# Side-chain swaps in a nanobody designed against MoaC

The target is the probable cyclic pyranopterin monophosphate synthase (MoaC) of *Pyrobaculum aerophilum*.

Target sequence: MIVDISKKPDVFRYARASANADVKKCNTAVAAKAATVASRYLPFLHPLPLSATAWCKDGKFYVEGIAHWQTGVEMDVLFGVLVGLLGSGAVKIENLRVEIKQKQTTPPIIENVNTSEAPITREGDLVASAYGRMKVVNLDIVKNPVEKGHPIYAAQTAAALNAKRLCELLGGPCPSVQHFKIEIITSDSVEVRTFIKARDITPAPEALFSAGVALLTIWDMIKKYEKDENGQYPYTYISELHLD

Starting nanobody, numbered sequentially: EVQLVESGGGLVQPGGSLTLSCAASGFTFSSYWLAWYRQAPGKKRELVAGISSGGDTWYMDSVKGRFTISRDNAKNSVYLQMNSLRAEDTAVYYCAAEYGDSYIDYWGQGTLVTVSS

All structures and changes in binding described here are computed predictions, not experimental observations.

## 1. Positions 58 and 99

The first variant combines W58L in CDR2 with Y99W in CDR3, and predicted binding remains as poor as at the start. Neither design docks convincingly, so there are no contacts to compare. The starting nanobody remains the incumbent.

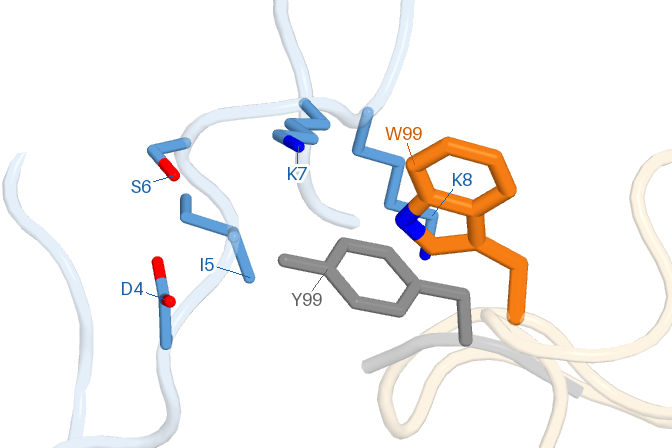
Y99W beside target residues Asp4 to Lys8, with the old side chain gray, the new one orange and the target's residues blue. Dashes in these pictures mark polar contacts in a single prediction; the text counts only contacts that most of the models share.

## 2. Position 58

With W58L alone, predicted binding is improved. The nanobody now settles on the target, its Leu58 resting against the target's Ile141 and Tyr225, a hydrophobic patch suited to an aliphatic side chain. Since the previous variant differs only by Y99W, that swap appears to cancel the benefit. W58L is carried forward.

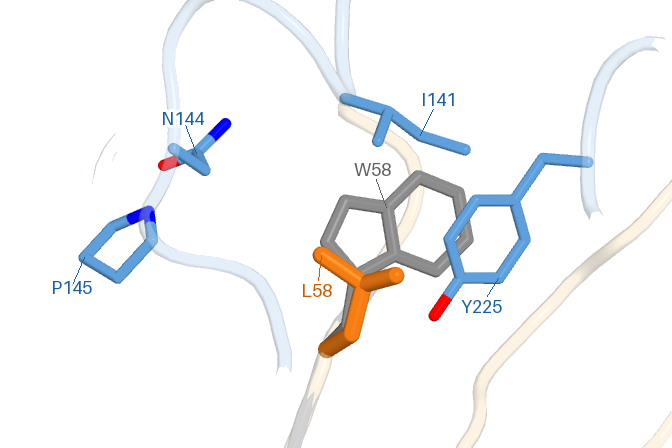
W58L near target Ile141 and Tyr225, with the old binder superimposed on the new pose.

## 3. Positions 101, 102 and 104

The CDR3 swaps D101E, S102D and I104L give a variant that ranks worse, and none is kept. In the incumbent, Asp101 forms salt bridges with target Lys148 and Lys223, Ser102 only grazes the target, and Ile104 makes no lasting contact. The variant cannot be placed reliably, so the contacts do not reveal the cause.

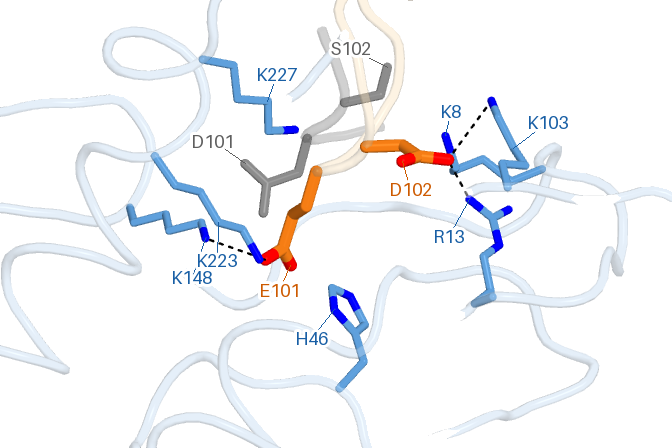
D101E and S102D among target Lys8, Arg13, Lys148 and Lys223.

## 4. Positions 56 and 61

When D56S in CDR2 accompanies D61K in the framework, predicted affinity decreases. The incumbent's Asp56 has no stable partner, whereas its Asp61 lies against target Asp140 and pairs with target Lys143. Reversing that charge may repel Lys143, although the variant yields no dependable complex in which to check. The incumbent stands.

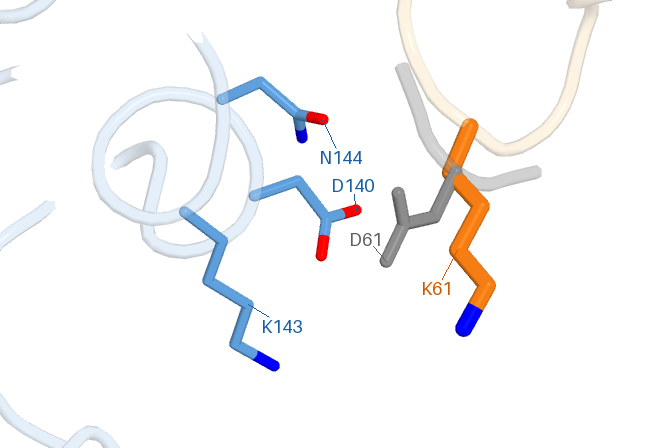
D61K beside target Asp140, Lys143 and Asn144.

## 5. Positions 33, 50, 56 and 58

W33D in CDR1 joins G50Y, D56S and L58V in CDR2, and the variant ranks better, becoming the incumbent. Position 33 trades packing against target Tyr225 for a salt bridge with target Lys224, despite the like charge of target Glu147 nearby. Tyr50 covers both Lys224 and Tyr225, which glycine did not reach. Val58 retains leucine's hydrophobic partners, and position 56 stays disengaged. Tyr50 plausibly takes over the aromatic role of Trp33, but no swap is isolated.

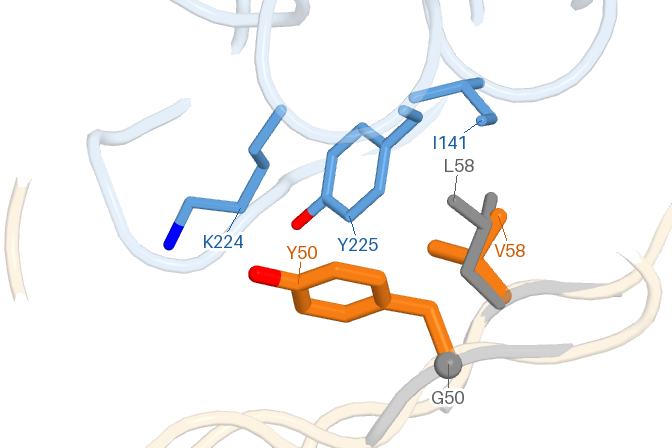
L58V and G50Y near target Ile141, Lys224 and Tyr225, with the old binder superimposed on the new pose.

## 6. Positions 33, 50 and 58

The reversions D33W and Y50G, together with V58F, reduce predicted binding. Trp33 lies against target Lys224 and Tyr225, and Phe58 keeps valine's partners, but the Asp33 salt bridge and Tyr50 packing disappear. New CDR3 contacts, including a bridge from binder Glu98 to Lys224, apparently fail to compensate. The swaps are discarded.

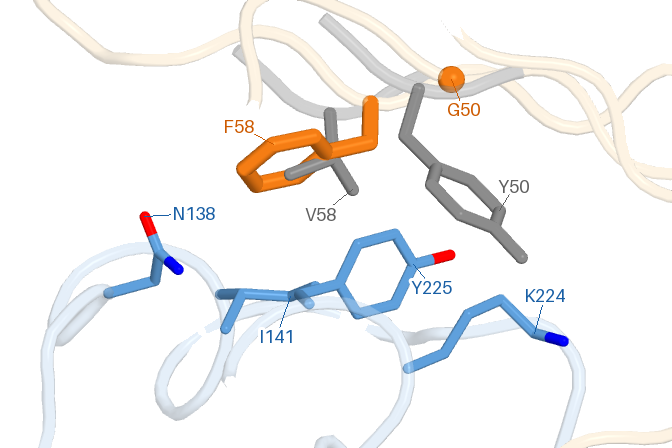
V58F and Y50G beside target Ile141, Lys224 and Tyr225.

## 7. Positions 102 and 103

With S102D and Y103W in CDR3, predicted affinity increases greatly, and both are retained. Ser102 bonded through its backbone, whereas Asp102 adds salt bridges to target Lys8 and Arg13. Trp103, like tyrosine, lies along target Lys101, Gln102 and Lys103, but its hydrogen bond moves from the target backbone at Gln102 to that at Asn230. Charge pairing is an attractive explanation, though S102D also appeared in the lower-ranked third variant, so any benefit may depend on context.

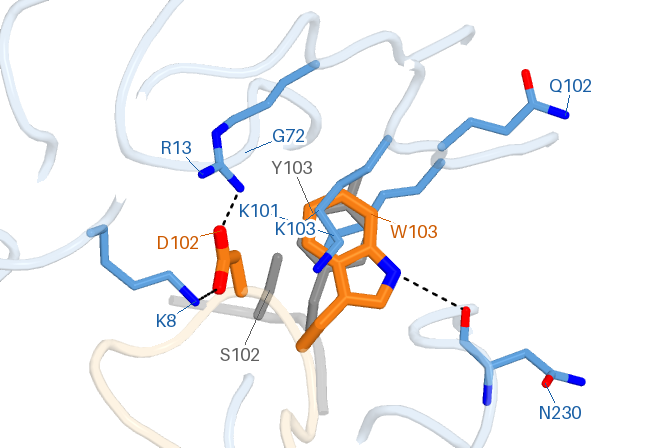
Y103W and S102D among target Lys8, Arg13, Lys101 to Lys103 and Asn230.

## 8. Positions 50, 52, 100 and 102

A variant carrying Y50Q and S52Y in CDR2 with G100N and D102Q in CDR3 is far less likely to bind, by the model. It has no credible docked arrangement and is dropped. The glutamines remove the Tyr50 ring and the Asp102 charge, while larger residues replace Ser52 and Gly100, which only brushed the target. Lost interactions and crowding could both contribute.

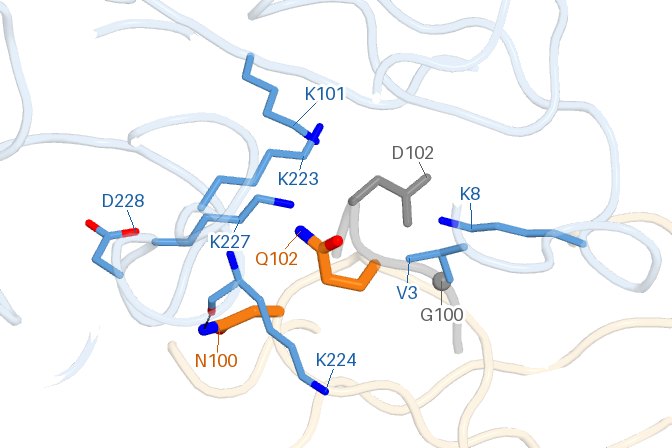
D102Q and G100N near target Val3, Lys8, Lys101 and Lys224.

## 9. Positions 50, 100, 102 and 105

Y50I, G100R, D102V and D105W together rank far worse, leaving the incumbent in place. Its Asp102 and Asp105 both pair with target Lys8. Removing these acids and adding arginine probably sets CDR3 at odds with a basic surface, and the Tyr50 ring is also lost. Without a trustworthy complex, these effects remain conjectural.

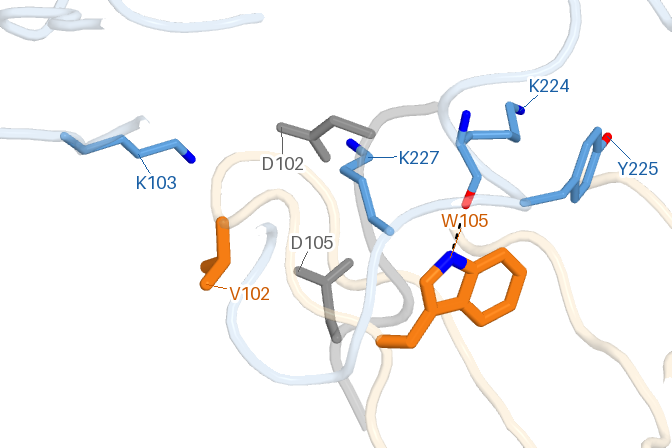
D102V and D105W with target Lys103, Lys224, Tyr225 and Lys227, the old binder superimposed on the new pose.

## 10. Positions 56, 57, 61, 101 and 103

The swaps are S56D, T57I, D61Q, D101E and W103Y, and predicted binding is improved. All pass into the incumbent. Gln61 still touches target Asp140 but no longer opposes its charge, which may help. Glu101 preserves the bridges to target Lys148 and Lys223, while Tyr103 hydrogen-bonds to the target backbone at Lys101 and Gln102 and also packs against target Asn230 and Gly231. Ile57 finds no partner, and Asp56 approaches the like-charged target Glu147, so not every swap need be favorable.

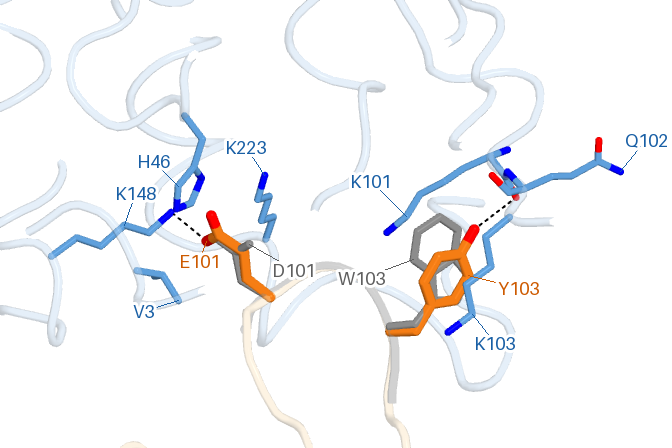
D101E and W103Y among target Val3, Lys101 to Lys103, Lys148 and Lys223.

## 11. Positions 33, 58 and 99

After D33H, V58L and Y99W, predicted affinity decreases sharply, and the variant, which lacks a well-defined pose, is set aside. Histidine removes the acid paired with target Lys224. Tryptophan lacks the hydroxyl of Tyr99, a residue that nestles against the target's N-terminal segment and hydrogen-bonds to its Asp4 and Ser6. Leu58 was accommodated earlier, so suspicion falls on the other swaps, especially Y99W given the first variant.

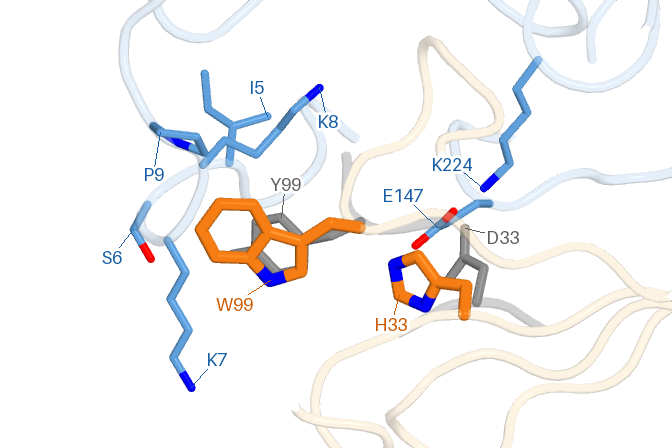
Y99W and D33H with target Ile5 to Pro9, Glu147 and Lys224.

## 12. Positions 50 and 56

Y50W and D56N leave predicted binding essentially unchanged, and the incumbent stays. Trp50 covers target Lys224 and Tyr225 as tyrosine does, suggesting that either ring serves. Asn56 removes the like charge beside target Glu147 and bonds to its backbone, while binder Tyr99 loses its hydrogen bond to target Ser6.

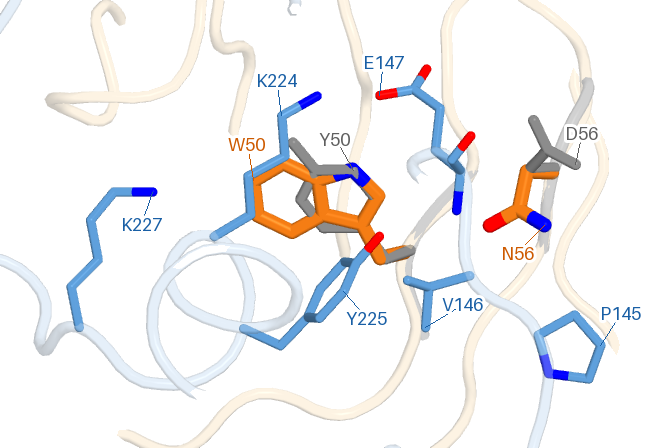
Y50W and D56N beside target Val146, Glu147, Lys224 and Tyr225.

## 13. Positions 98 and 102

With E98Q and D102W in CDR3, predicted binding is greatly reduced, and neither is kept. The incumbent's Glu98 bridges to target Lys227, and its Asp102 to target Lys8 and Arg13. The variant loses both charges and no longer docks reliably. This again suggests that the loop needs its acids, although tryptophan's bulk may also interfere.

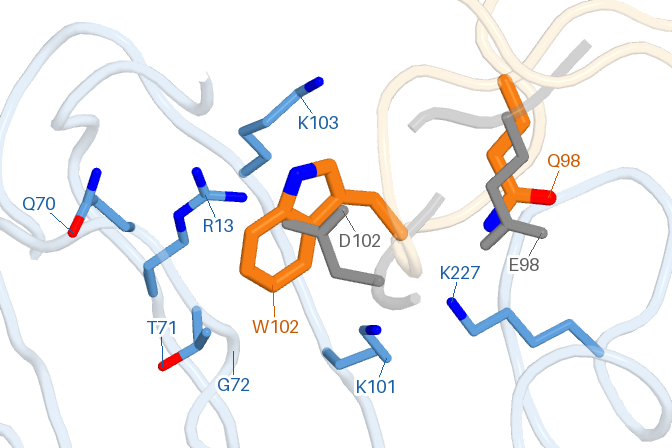
D102W and E98Q near target Arg13, Lys101, Lys103 and Lys227.

## 14. Positions 56, 61 and 103

The combination of D56N, Q61P and Y103F ranks about the same and does not displace the incumbent. Phe103 gives up tyrosine's hydrogen bonds but keeps its packing partners, implying that the ring matters more than the hydroxyl. Asn56 lies against target Val146 and Glu147, whereas Pro61 only skims target Asp140.

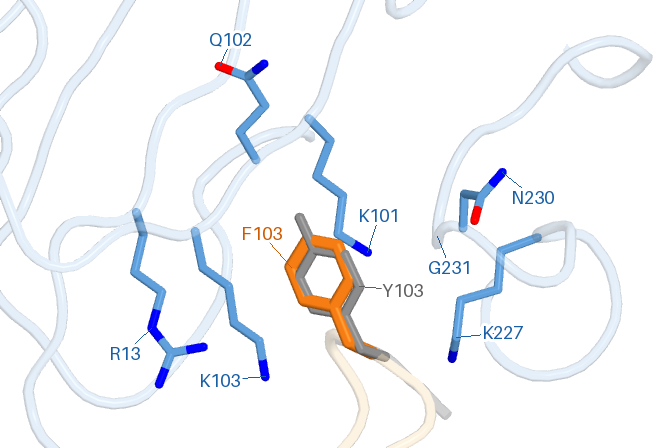
Y103F beside target Lys101 to Lys103, Asn230 and Gly231.

## 15. Positions 52, 56 and 103

S52H, D56N and Y103F make the nanobody more likely to bind, by the model, and all are adopted. Ser52 scarcely reached target Glu147, but His52 packs against and hydrogen-bonds to both that residue and target Tyr225. Asn56 makes only glancing contact, and Phe103 maintains the ring's packing. Because those two swaps also occur in the preceding, neutral variant, His52 is the likeliest source of the gain, though Q61P there makes the comparison imperfect.

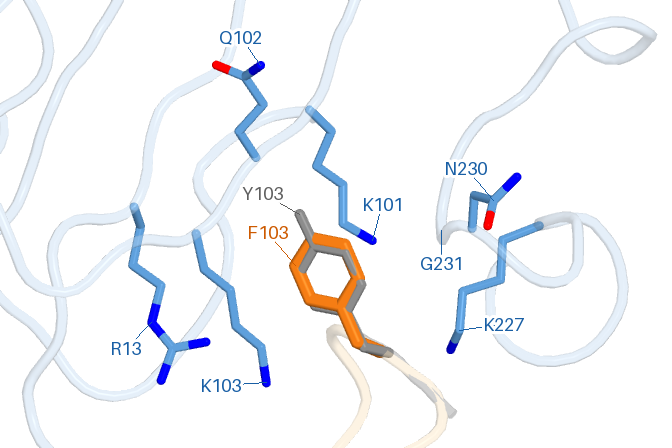
Y103F with target Arg13, Lys101 to Lys103, Asn230 and Gly231.

## The resulting design and what the target favors

This last variant is the best overall, with predicted binding far better than at the start.

Final sequence: EVQLVESGGGLVQPGGSLTLSCAASGFTFSSYDLAWYRQAPGKKRELVAYIHSGGNIVYMQSVKGRFTISRDNAKNSVYLQMNSLRAEDTAVYYCAAEYGEDFIDYWGQGTLVTVSS

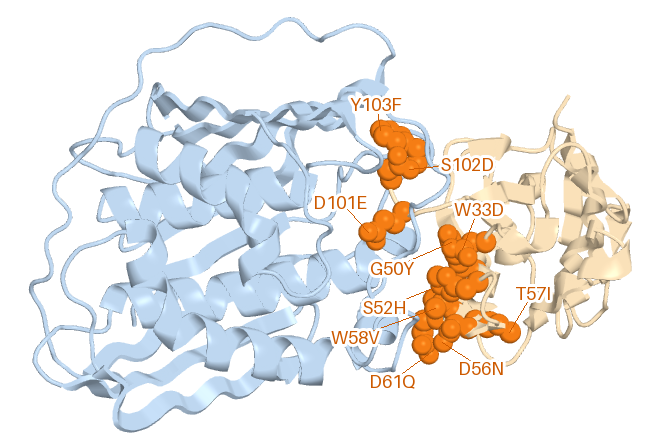
The whole final complex, with the target pale blue, the binder pale orange and side chains that differ from the start as orange spheres.

The predictions favor a binder that meets this target's lysines and arginine with acids. Binder Asp33 pairs with target Lys224, Glu98 with Lys227, Glu101 with Lys148 and Lys223, Asp102 with Lys8 and Arg13, and Asp105 with Lys8. Beside the target's acidic Glu147 and Asp140, neutral amides suit binder positions 56 and 61, although their separate benefit is unproven.

Around target Ile141 and Tyr225, the model prefers an aliphatic residue at binder position 58, an aromatic ring at 50 and probably histidine at 52. In CDR3 it favors Tyr99 against the target's N-terminal segment and accepts several aromatic rings at 103. It disfavors tryptophan at 58 or 99 and, on the evidence of combined swaps only, lysine at 61, loss of the ring at 50, and removal of the acids at 33 or in CDR3, particularly Asp102.